# Minibinder design against an iron-only hydrogenase system regulator

The target was a bacterial iron-only hydrogenase system regulator, possibly a single domain of it.

Target sequence: MVMQNGSVIMAISQESRVETAVKVQDVLTKYGCYIRVRLGLHDAAVDHCSGSGLILLQLCGNMPLSDFERDLQMIPSVKIKYMKLDF

Starting binder: DSETLQEALESMQELMEDIIEKAKNKEAEVEVEKGEDSLTADIKESDNYSLKMSAYIADNNAIFEIISLNKDGEIIEKMTATFSSDDEENQ

Folding the sequences together gives this model.
């Protein structure tokens, strides 16, 4: 029997684009009530293309993950990887 | 810069502490080692499942790793997240 008390740990990688960071943020806002921990680092004053985006999330186990993943994957140049935990 | 790396490490450690708390609530066997710039946790929930997590600083990166293992010690799944803080110098 599977109990819905676990979590999902997700990493979101953005290759190079400030525009993609905004689109990712819009998706995160839509699902905000399911996000327990969020780490996102972006250089606010980057003058050249060396800035990269990494977002690390802890999501509630009842997160509608298929919909969330679909919304993120519609954003070009975004990569995601996640791992489901029993706790 | 180094303050940004420390903030990333602290957030990764906060994530790990939450996972550790949930594992203890399920009465999993948990061993934790904490250093100044590192946190490692070994969690054994059952005969068939164990989890290793670590968050640490290496070579100007904050690194978070999660590995799940079967009873034979074989890796079932691995996730690594790396955050880099670039400086003005060449990399």
């Amino acid at each position: 029997m599977v109990m819905q008390n676990g979590s999902v740990i997700m990493a979101i990688s953005q290759e190079s684009r400030v525009e993609t960071a905004v689109k990712v943020q819009d998706v995160l806002t839509k699902y905000g009530c399911y996000i327990r921990v969020r780490l996102g680092l972006h250089d606010a004053a980057v003058d050249h293309c060396s800035g990269s985006g990494l977002i690390l999330l802890q999501l509630c186990g009842n997160m509608p993950l298929s919909d969330f993943e679909r919304d993120l994957q519609m954003i070009p140049s975004v990569k995601i990887k996640y791992m489901k935990l029993d706790f | 810069d180094s303050e940004t790396l420390q903030e990333a490490l602290e957030s990764m450690q906060e994530l790990m502490e939450d996972i550790i708390e949930k594992a203890k609530n399920k009465e999993a066997e948990v061993e934790v080692e904490k250093g100044e710039d590192s946190l490692t946790a070994d969690i054994k929930e059952s005969d068939n499942y164990s989890l290793k997590m670590s968050a640490y600083i290496a070579d100007n990166n904050a690194i978070f790793e999660i590995i799940s293992l079967n009873k034979d010690g074989e890796i079932i799944e691995k996730m690594t997240a790396t955050f880099s803080s670039d400086d003005e110098e060449n990399q």

All structures and effects here were computed, with each predicted complex judged at its interface, and none was measured.

## Round 1: E77I

The mutation E77I replaced a strand 5 glutamate that lay against the target's Met83. It was predicted to be deleterious. The variant had no reliable pose, which left unexplained why a hydrophobic residue fared worse beside methionine.

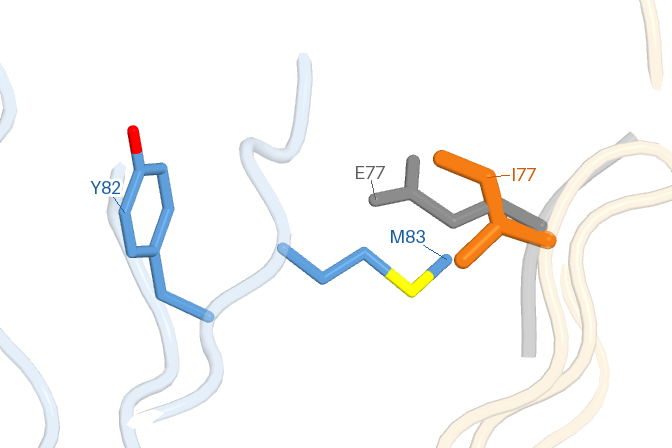
E77I overlaid on the earlier pose near target Tyr82 and Met83, with old side chains gray, new ones orange and target residues blue. The close-ups each come from a single predicted structure, whose polar contacts are dashed; only those that persist from model to model count as bonds in the text.

## Round 2: L15T, D18T, M79D

In binder helix 1, Leu15 touched target Val37, Leu56 and Gln58, while Asp18 formed a salt bridge with Arg36 and a hydrogen bond with Gln58. Binder Met79, on strand 5, met target Ile9, Lys81 and Tyr82. With L15T, D18T and M79D, computed binding went down. The complex could not be modelled confidently, perhaps because polar groups had replaced hydrophobic packing.

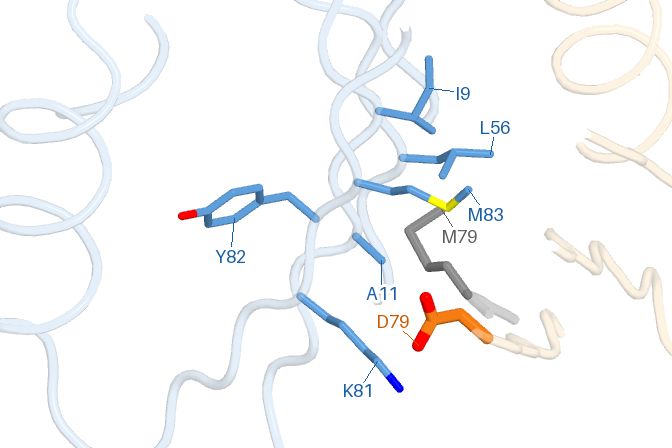
M79D overlaid on the earlier pose near target Ile9, Lys81 and Tyr82.

## Round 3: T80V

T80V changed a strand 5 threonine with no consistent target contact. The prediction was neutral. Valine, similar in shape, made no lasting contact either, and the baseline stayed.

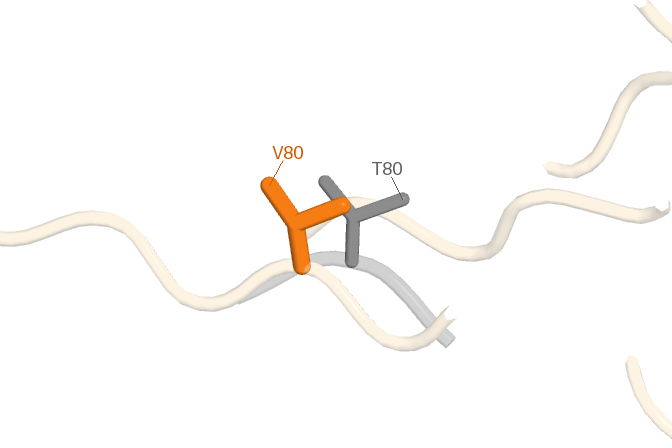
T80V, with no target residue close enough to draw.

## Round 4: L51V, F64E, M79N

These mutations altered the binder's sheet, where Leu51 touched target Leu85 and Phe87, Phe64 touched Leu56, and Met79 reached Ile9, Lys81 and Tyr82. The variant underperformed in silico. Its placement was uncertain, plausibly because smaller or polar side chains covered this hydrophobic surface poorly.

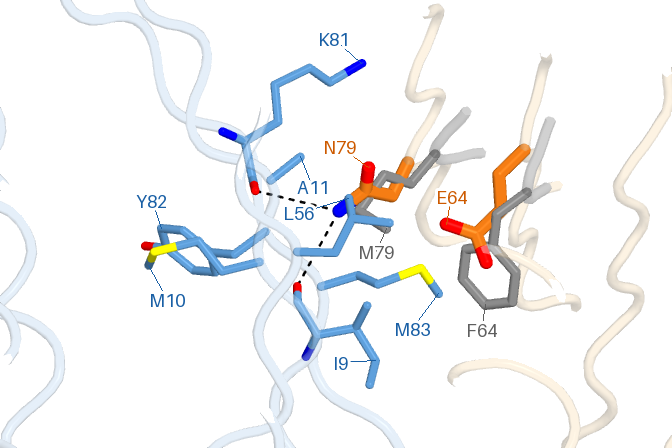
M79N and F64E near target Ile9, Leu56 and Tyr82.

## Round 5: M12N, T82Q

Binder Met12, in helix 1, rested on target Leu39, and Thr82, in strand 5, grazed Leu54. M12N with T82Q was expected to reduce affinity. No dependable pose emerged. Asparagine may be a poor partner for leucine, though it was not tested alone.

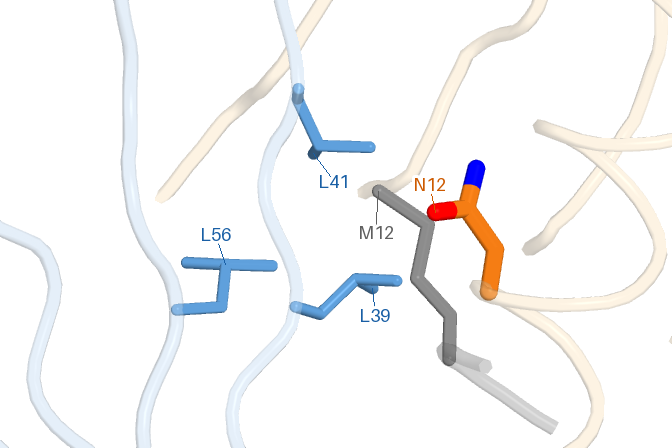
M12N near target Leu39, Leu41 and Leu56.

## Round 6: K26H, E45I

Binder Lys26, in helix 1, hydrogen-bonded to the backbone of target Asp86, and loop residue Glu45 sat near that aspartate's like charge. Both touched target Phe87. K26H with E45I left computed binding about unchanged and was not kept. Both new residues still met Phe87, but binder Ile43 no longer did, and the hydrogen bond vanished. These losses may have offset the relief from repulsion.

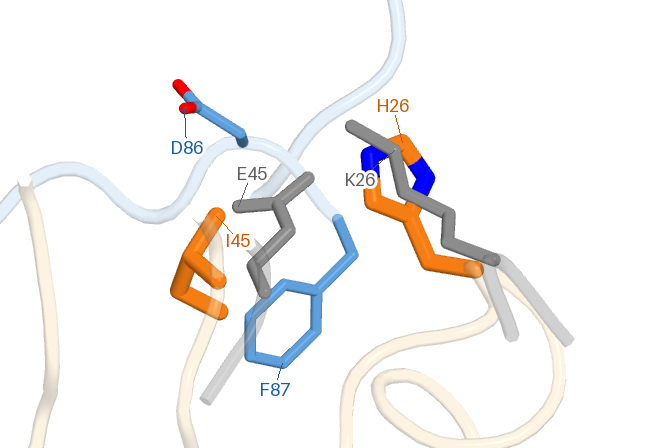
K26H and E45I beside target Asp86 and Phe87.

## Round 7: A23T, I43W

Binder Ala23 in helix 1 and Ile43 in strand 2 both contacted target Phe87. With A23T and I43W, the design was less likely to bind, by the model. It lacked a trustworthy pose, and the larger side chains may have crowded the phenylalanine's site.

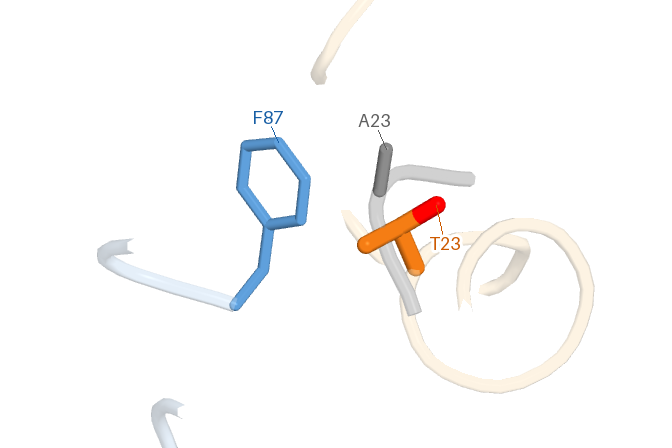
A23T overlaid on the earlier pose beside target Phe87.

## Round 8: M79L

M79L swapped the binder methionine lying against target Ile9, Lys81 and Tyr82. It was predicted to be beneficial and became the baseline. Leu79 met target Tyr82 and Met83, and binder Lys22 gained contact with target Arg36. Unlike the aspartate and asparagine tried earlier, leucine kept the position hydrophobic, and its lower flexibility may have helped.

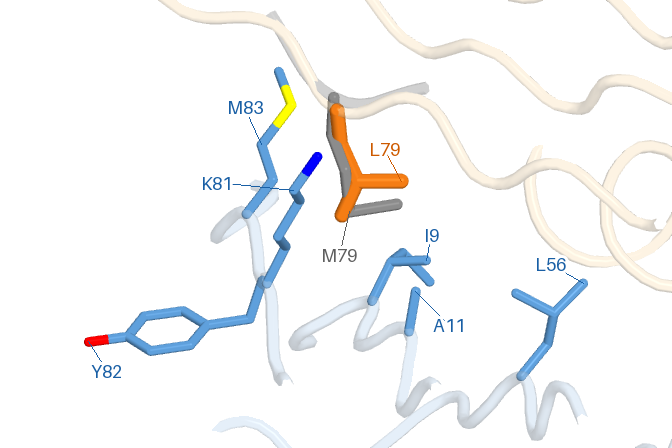
M79L near target Ile9, Lys81, Tyr82 and Met83.

## Round 9: S11L, S68K, E89F

Binder Ser11 in helix 1 touched target Leu39, Ser68 in strand 4 brushed Met83, and loop residue Glu89 had no regular partner. Together, S11L, S68K and E89F outperformed the baseline in silico and were carried forward.

Leu11 offered target Leu39 a hydrophobic neighbour, and Phe89 reached target Val46. Lys68 lay along target Met83 and hydrogen-bonded to the Lys84 backbone, while binder Tyr49 gained a hydrogen bond to target Asp86. Any of these could have contributed.

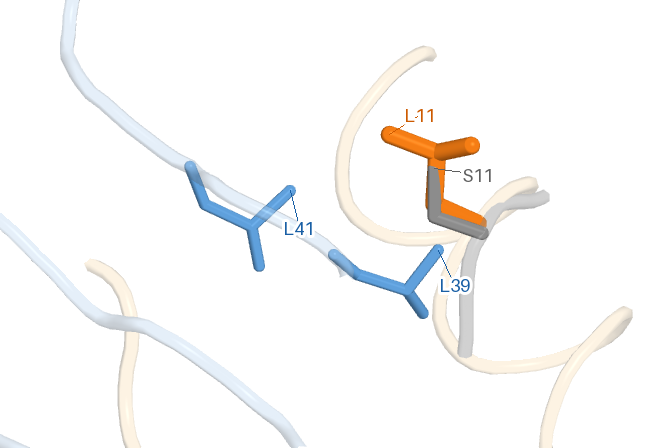
S11L beside target Leu39 and Leu41.

## Round 10: A23L, K68M, K78R

Binder Ala23 touched target Phe87, Lys68 engaged Met83 and the Lys84 backbone, and Lys78 on strand 5 skimmed Met83. After A23L, K68M and K78R, computed binding fell sharply.

Met68 retained the packing but lost the hydrogen bond, and Arg78 made only glancing contacts. Leu23 still met target Phe87, but binder Ile19 lost Leu85 and Phe87, and binder Asp18 lost its bond to Gln58. Extra bulk at position 23 may have displaced the helix.

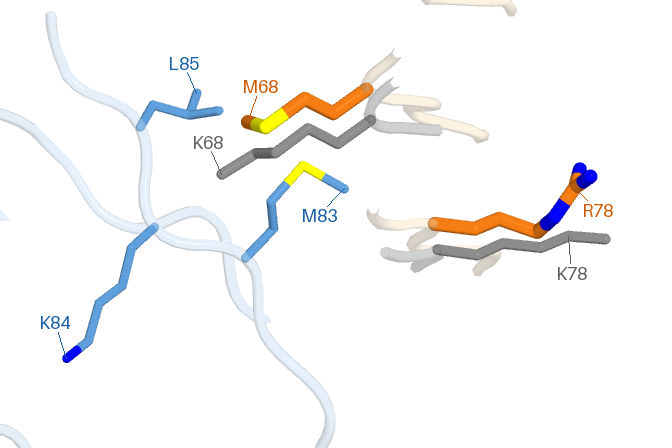
K68M and K78R near target Met83, Lys84 and Leu85.

## Round 11: D18A, D87G

In this baseline, binder Asp18 hydrogen-bonded to target Gln58, and loop residue Asp87 had no stable contact. D18A with D87G was expected to enhance affinity, and both were kept.

Ala18 only brushed target Val37 and Gln58, whereas the Gly87 backbone bonded to target Ser52. Binder Lys22 gained a bond to the backbone of target Phe87, although binder Leu15 and Ile19 lost some packing. Glycine's flexibility may have let the tail settle against the target.

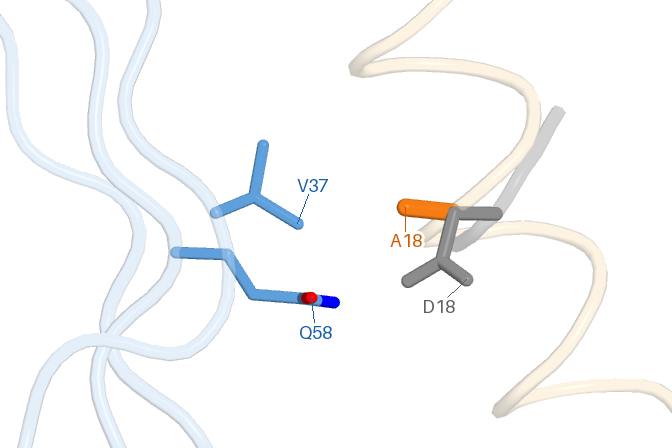
D18A beside target Val37 and Gln58.

## Round 12: A18G, E45N, K68F

Binder Ala18 lightly touched target Val37 and Gln58, Glu45 lay against Asp86 and Phe87, and Lys68 held Met83 and the Lys84 backbone. The combination of A18G, E45N and K68F was predicted to be strongly deleterious.

Gly18 and Asn45 made only faint contacts, and binder Tyr49 lost its bond to the target's Asp86 backbone. Phe68, like methionine before it, kept the packing without the hydrogen bond, suggesting that lysine's amine mattered. Glycine may also have weakened the helix.

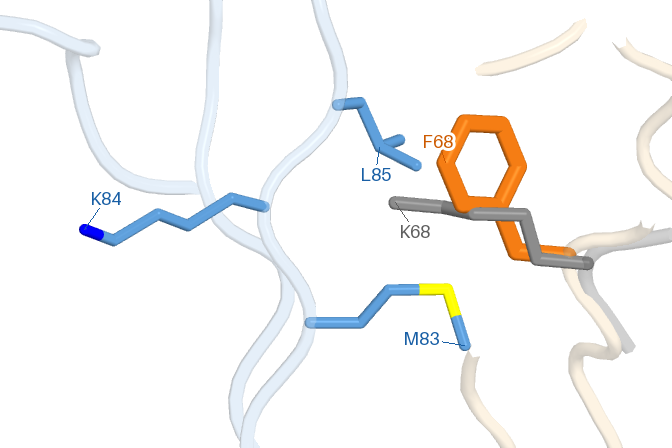
K68F near target Met83, Lys84 and Leu85.

## Round 13: E45N, A81V, E88V

Binder Glu45 still faced the like charge of target Asp86, Ala81 on strand 5 touched Leu54, and Glu88 in the tail grazed Ser52. With E45N, A81V and E88V, computed binding went up, giving a new baseline.

Asn45 kept target Phe87 without the repulsion, Val81 met Ala11, and Val88 covered Ser13 and Leu54. Binder Thr80 gained a backbone hydrogen bond to target Lys81, while binder Leu11 and Phe89 reached Gly40 and Ala11, respectively. The valines probably suited this largely nonpolar sheet. E45N had also appeared in round 12, so its own effect remained unclear.

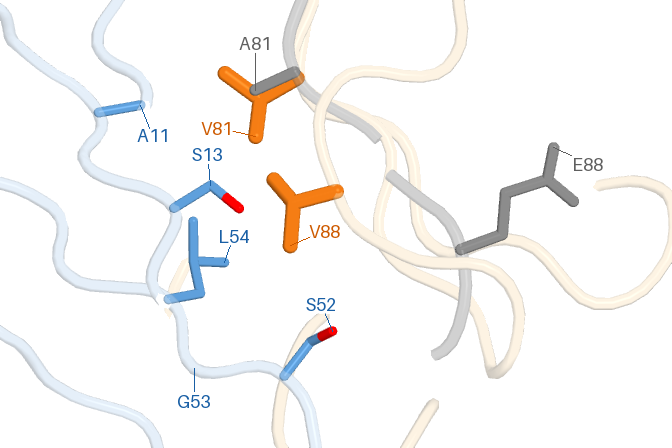
E88V and A81V near target Ala11, Ser13 and Leu54, with the old binder overlaid on the new pose.

## Round 14: N61K

N61K changed a strand 4 asparagine with no persistent target contact. It was predicted to be neutral and was not adopted. Lysine found no partner either, and binder Leu79 lost contact with target Tyr82 at no evident cost.

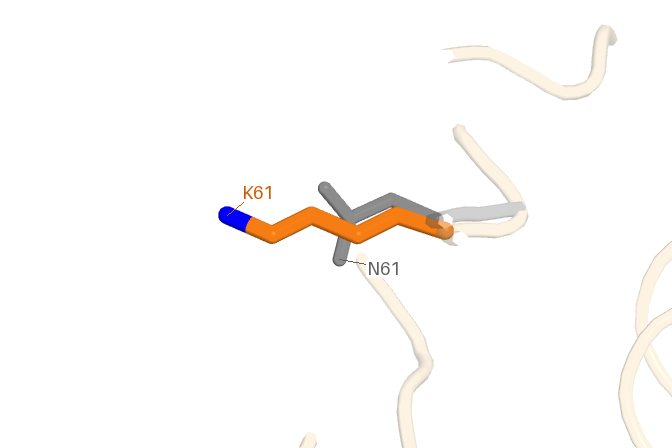
N61K, with no target residue within drawing range.

## Round 15: K22E, T80V

Binder Lys22, in helix 1, leaned on target Phe87 and bonded to the backbones of Asn5 and Phe87. Binder Thr80 made its backbone bond to target Lys81. K22E with T80V underperformed in silico.

Glu22 gained a salt bridge with target Arg36 and hydrogen bonds to Ser7 and Gln58, but gave up lysine's backbone bonds. Val80 only grazed target Lys81, and binder Leu11, Glu14 and Leu79 lost some packing. The new polar contacts apparently did not repay these losses.

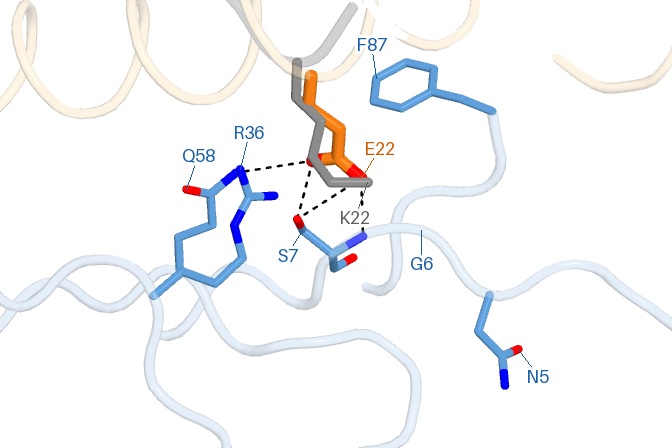
K22E among target Asn5, Ser7, Arg36, Gln58 and Phe87.

## Round 16: T4I, K22E, Y49E

Binder Thr4 in helix 1 brushed target Leu41, Lys22 bonded to the Asn5 and Phe87 backbones, and loop residue Tyr49 touched Asp86 and bonded to its backbone. With T4I, K22E and Y49E, binding was less likely, by the model.

Ile4 reached target His42, and Glu22 again switched its bonds to Ser7 and Gln58. Glu49 disengaged, possibly repelled by target Asp86, which instead formed a salt bridge with binder Lys68. Binder Leu79 and Phe89 shed contacts. Both Glu22 variants pointed toward a preference for lysine, though neither isolated it.

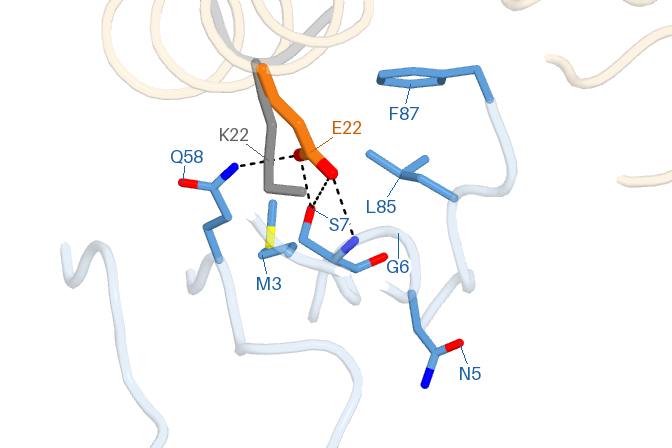
K22E among target Asn5, Ser7, Gln58 and Phe87.

## Round 17: T4I, E7R, E14Q

Along binder helix 1, Thr4 and Glu7 skimmed target Leu41, and Glu14 rested on Leu39. T4I, E7R and E14Q made little difference to computed binding and were not retained. Ile4 met target Leu41 and Asp43, Arg7 met Leu41, and Gln14 kept Leu39. Binder Val88 lost target Ser13 and Leu54, perhaps cancelling the gains.

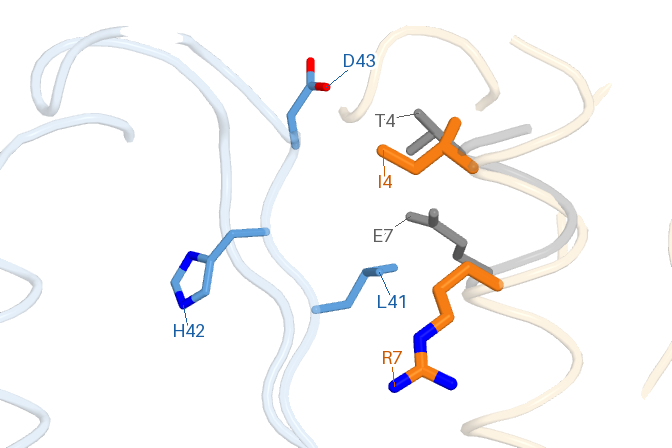
T4I and E7R near target Leu41, His42 and Asp43.

## Final design

The round 13 design was the best overall, far outperforming the start in silico with a confidently predicted interface. It carried S11L, D18A, E45N, S68K, M79L, A81V, D87G, E88V and E89F.

Final binder: DSETLQEALELMQELMEAIIEKAKNKEAEVEVEKGEDSLTADIKNSDNYSLKMSAYIADNNAIFEIIKLNKDGEIIEKLTVTFSSDGVFNQ

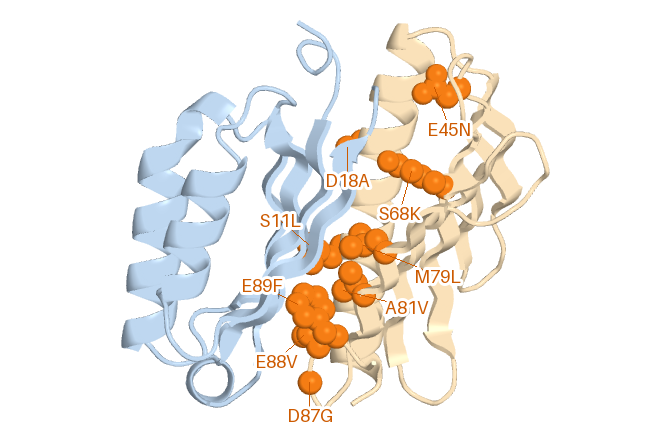
The final complex, with the target pale blue, the binder pale orange and side chains that differ from the start as orange spheres.

## What the target wants

The predictions favored hydrophobic cover for the target's sheet. Binder Leu11 and Leu15 covered target Leu39, Leu41 and Leu56, while Ile66 and Leu79 flanked Met83. Binder Val81, Phe83, Val88 and Phe89 extended this cover around target Ala11 and Leu54. Target Phe87 was best accommodated by binder Ile19, Ile43, Leu51 and a small Ala23.

At the edge, the models favored hydrogen bonds to the target's backbone from binder Lys22, Tyr49, Lys68 and Thr80. They disfavored variants with polar residues at binder positions 12, 15, 64 or 79, added bulk at 23 or 43, glutamate at 22 or 49, or hydrophobic replacements at 68 or 77. Most of these preferences were inferred from mutations tested in combination.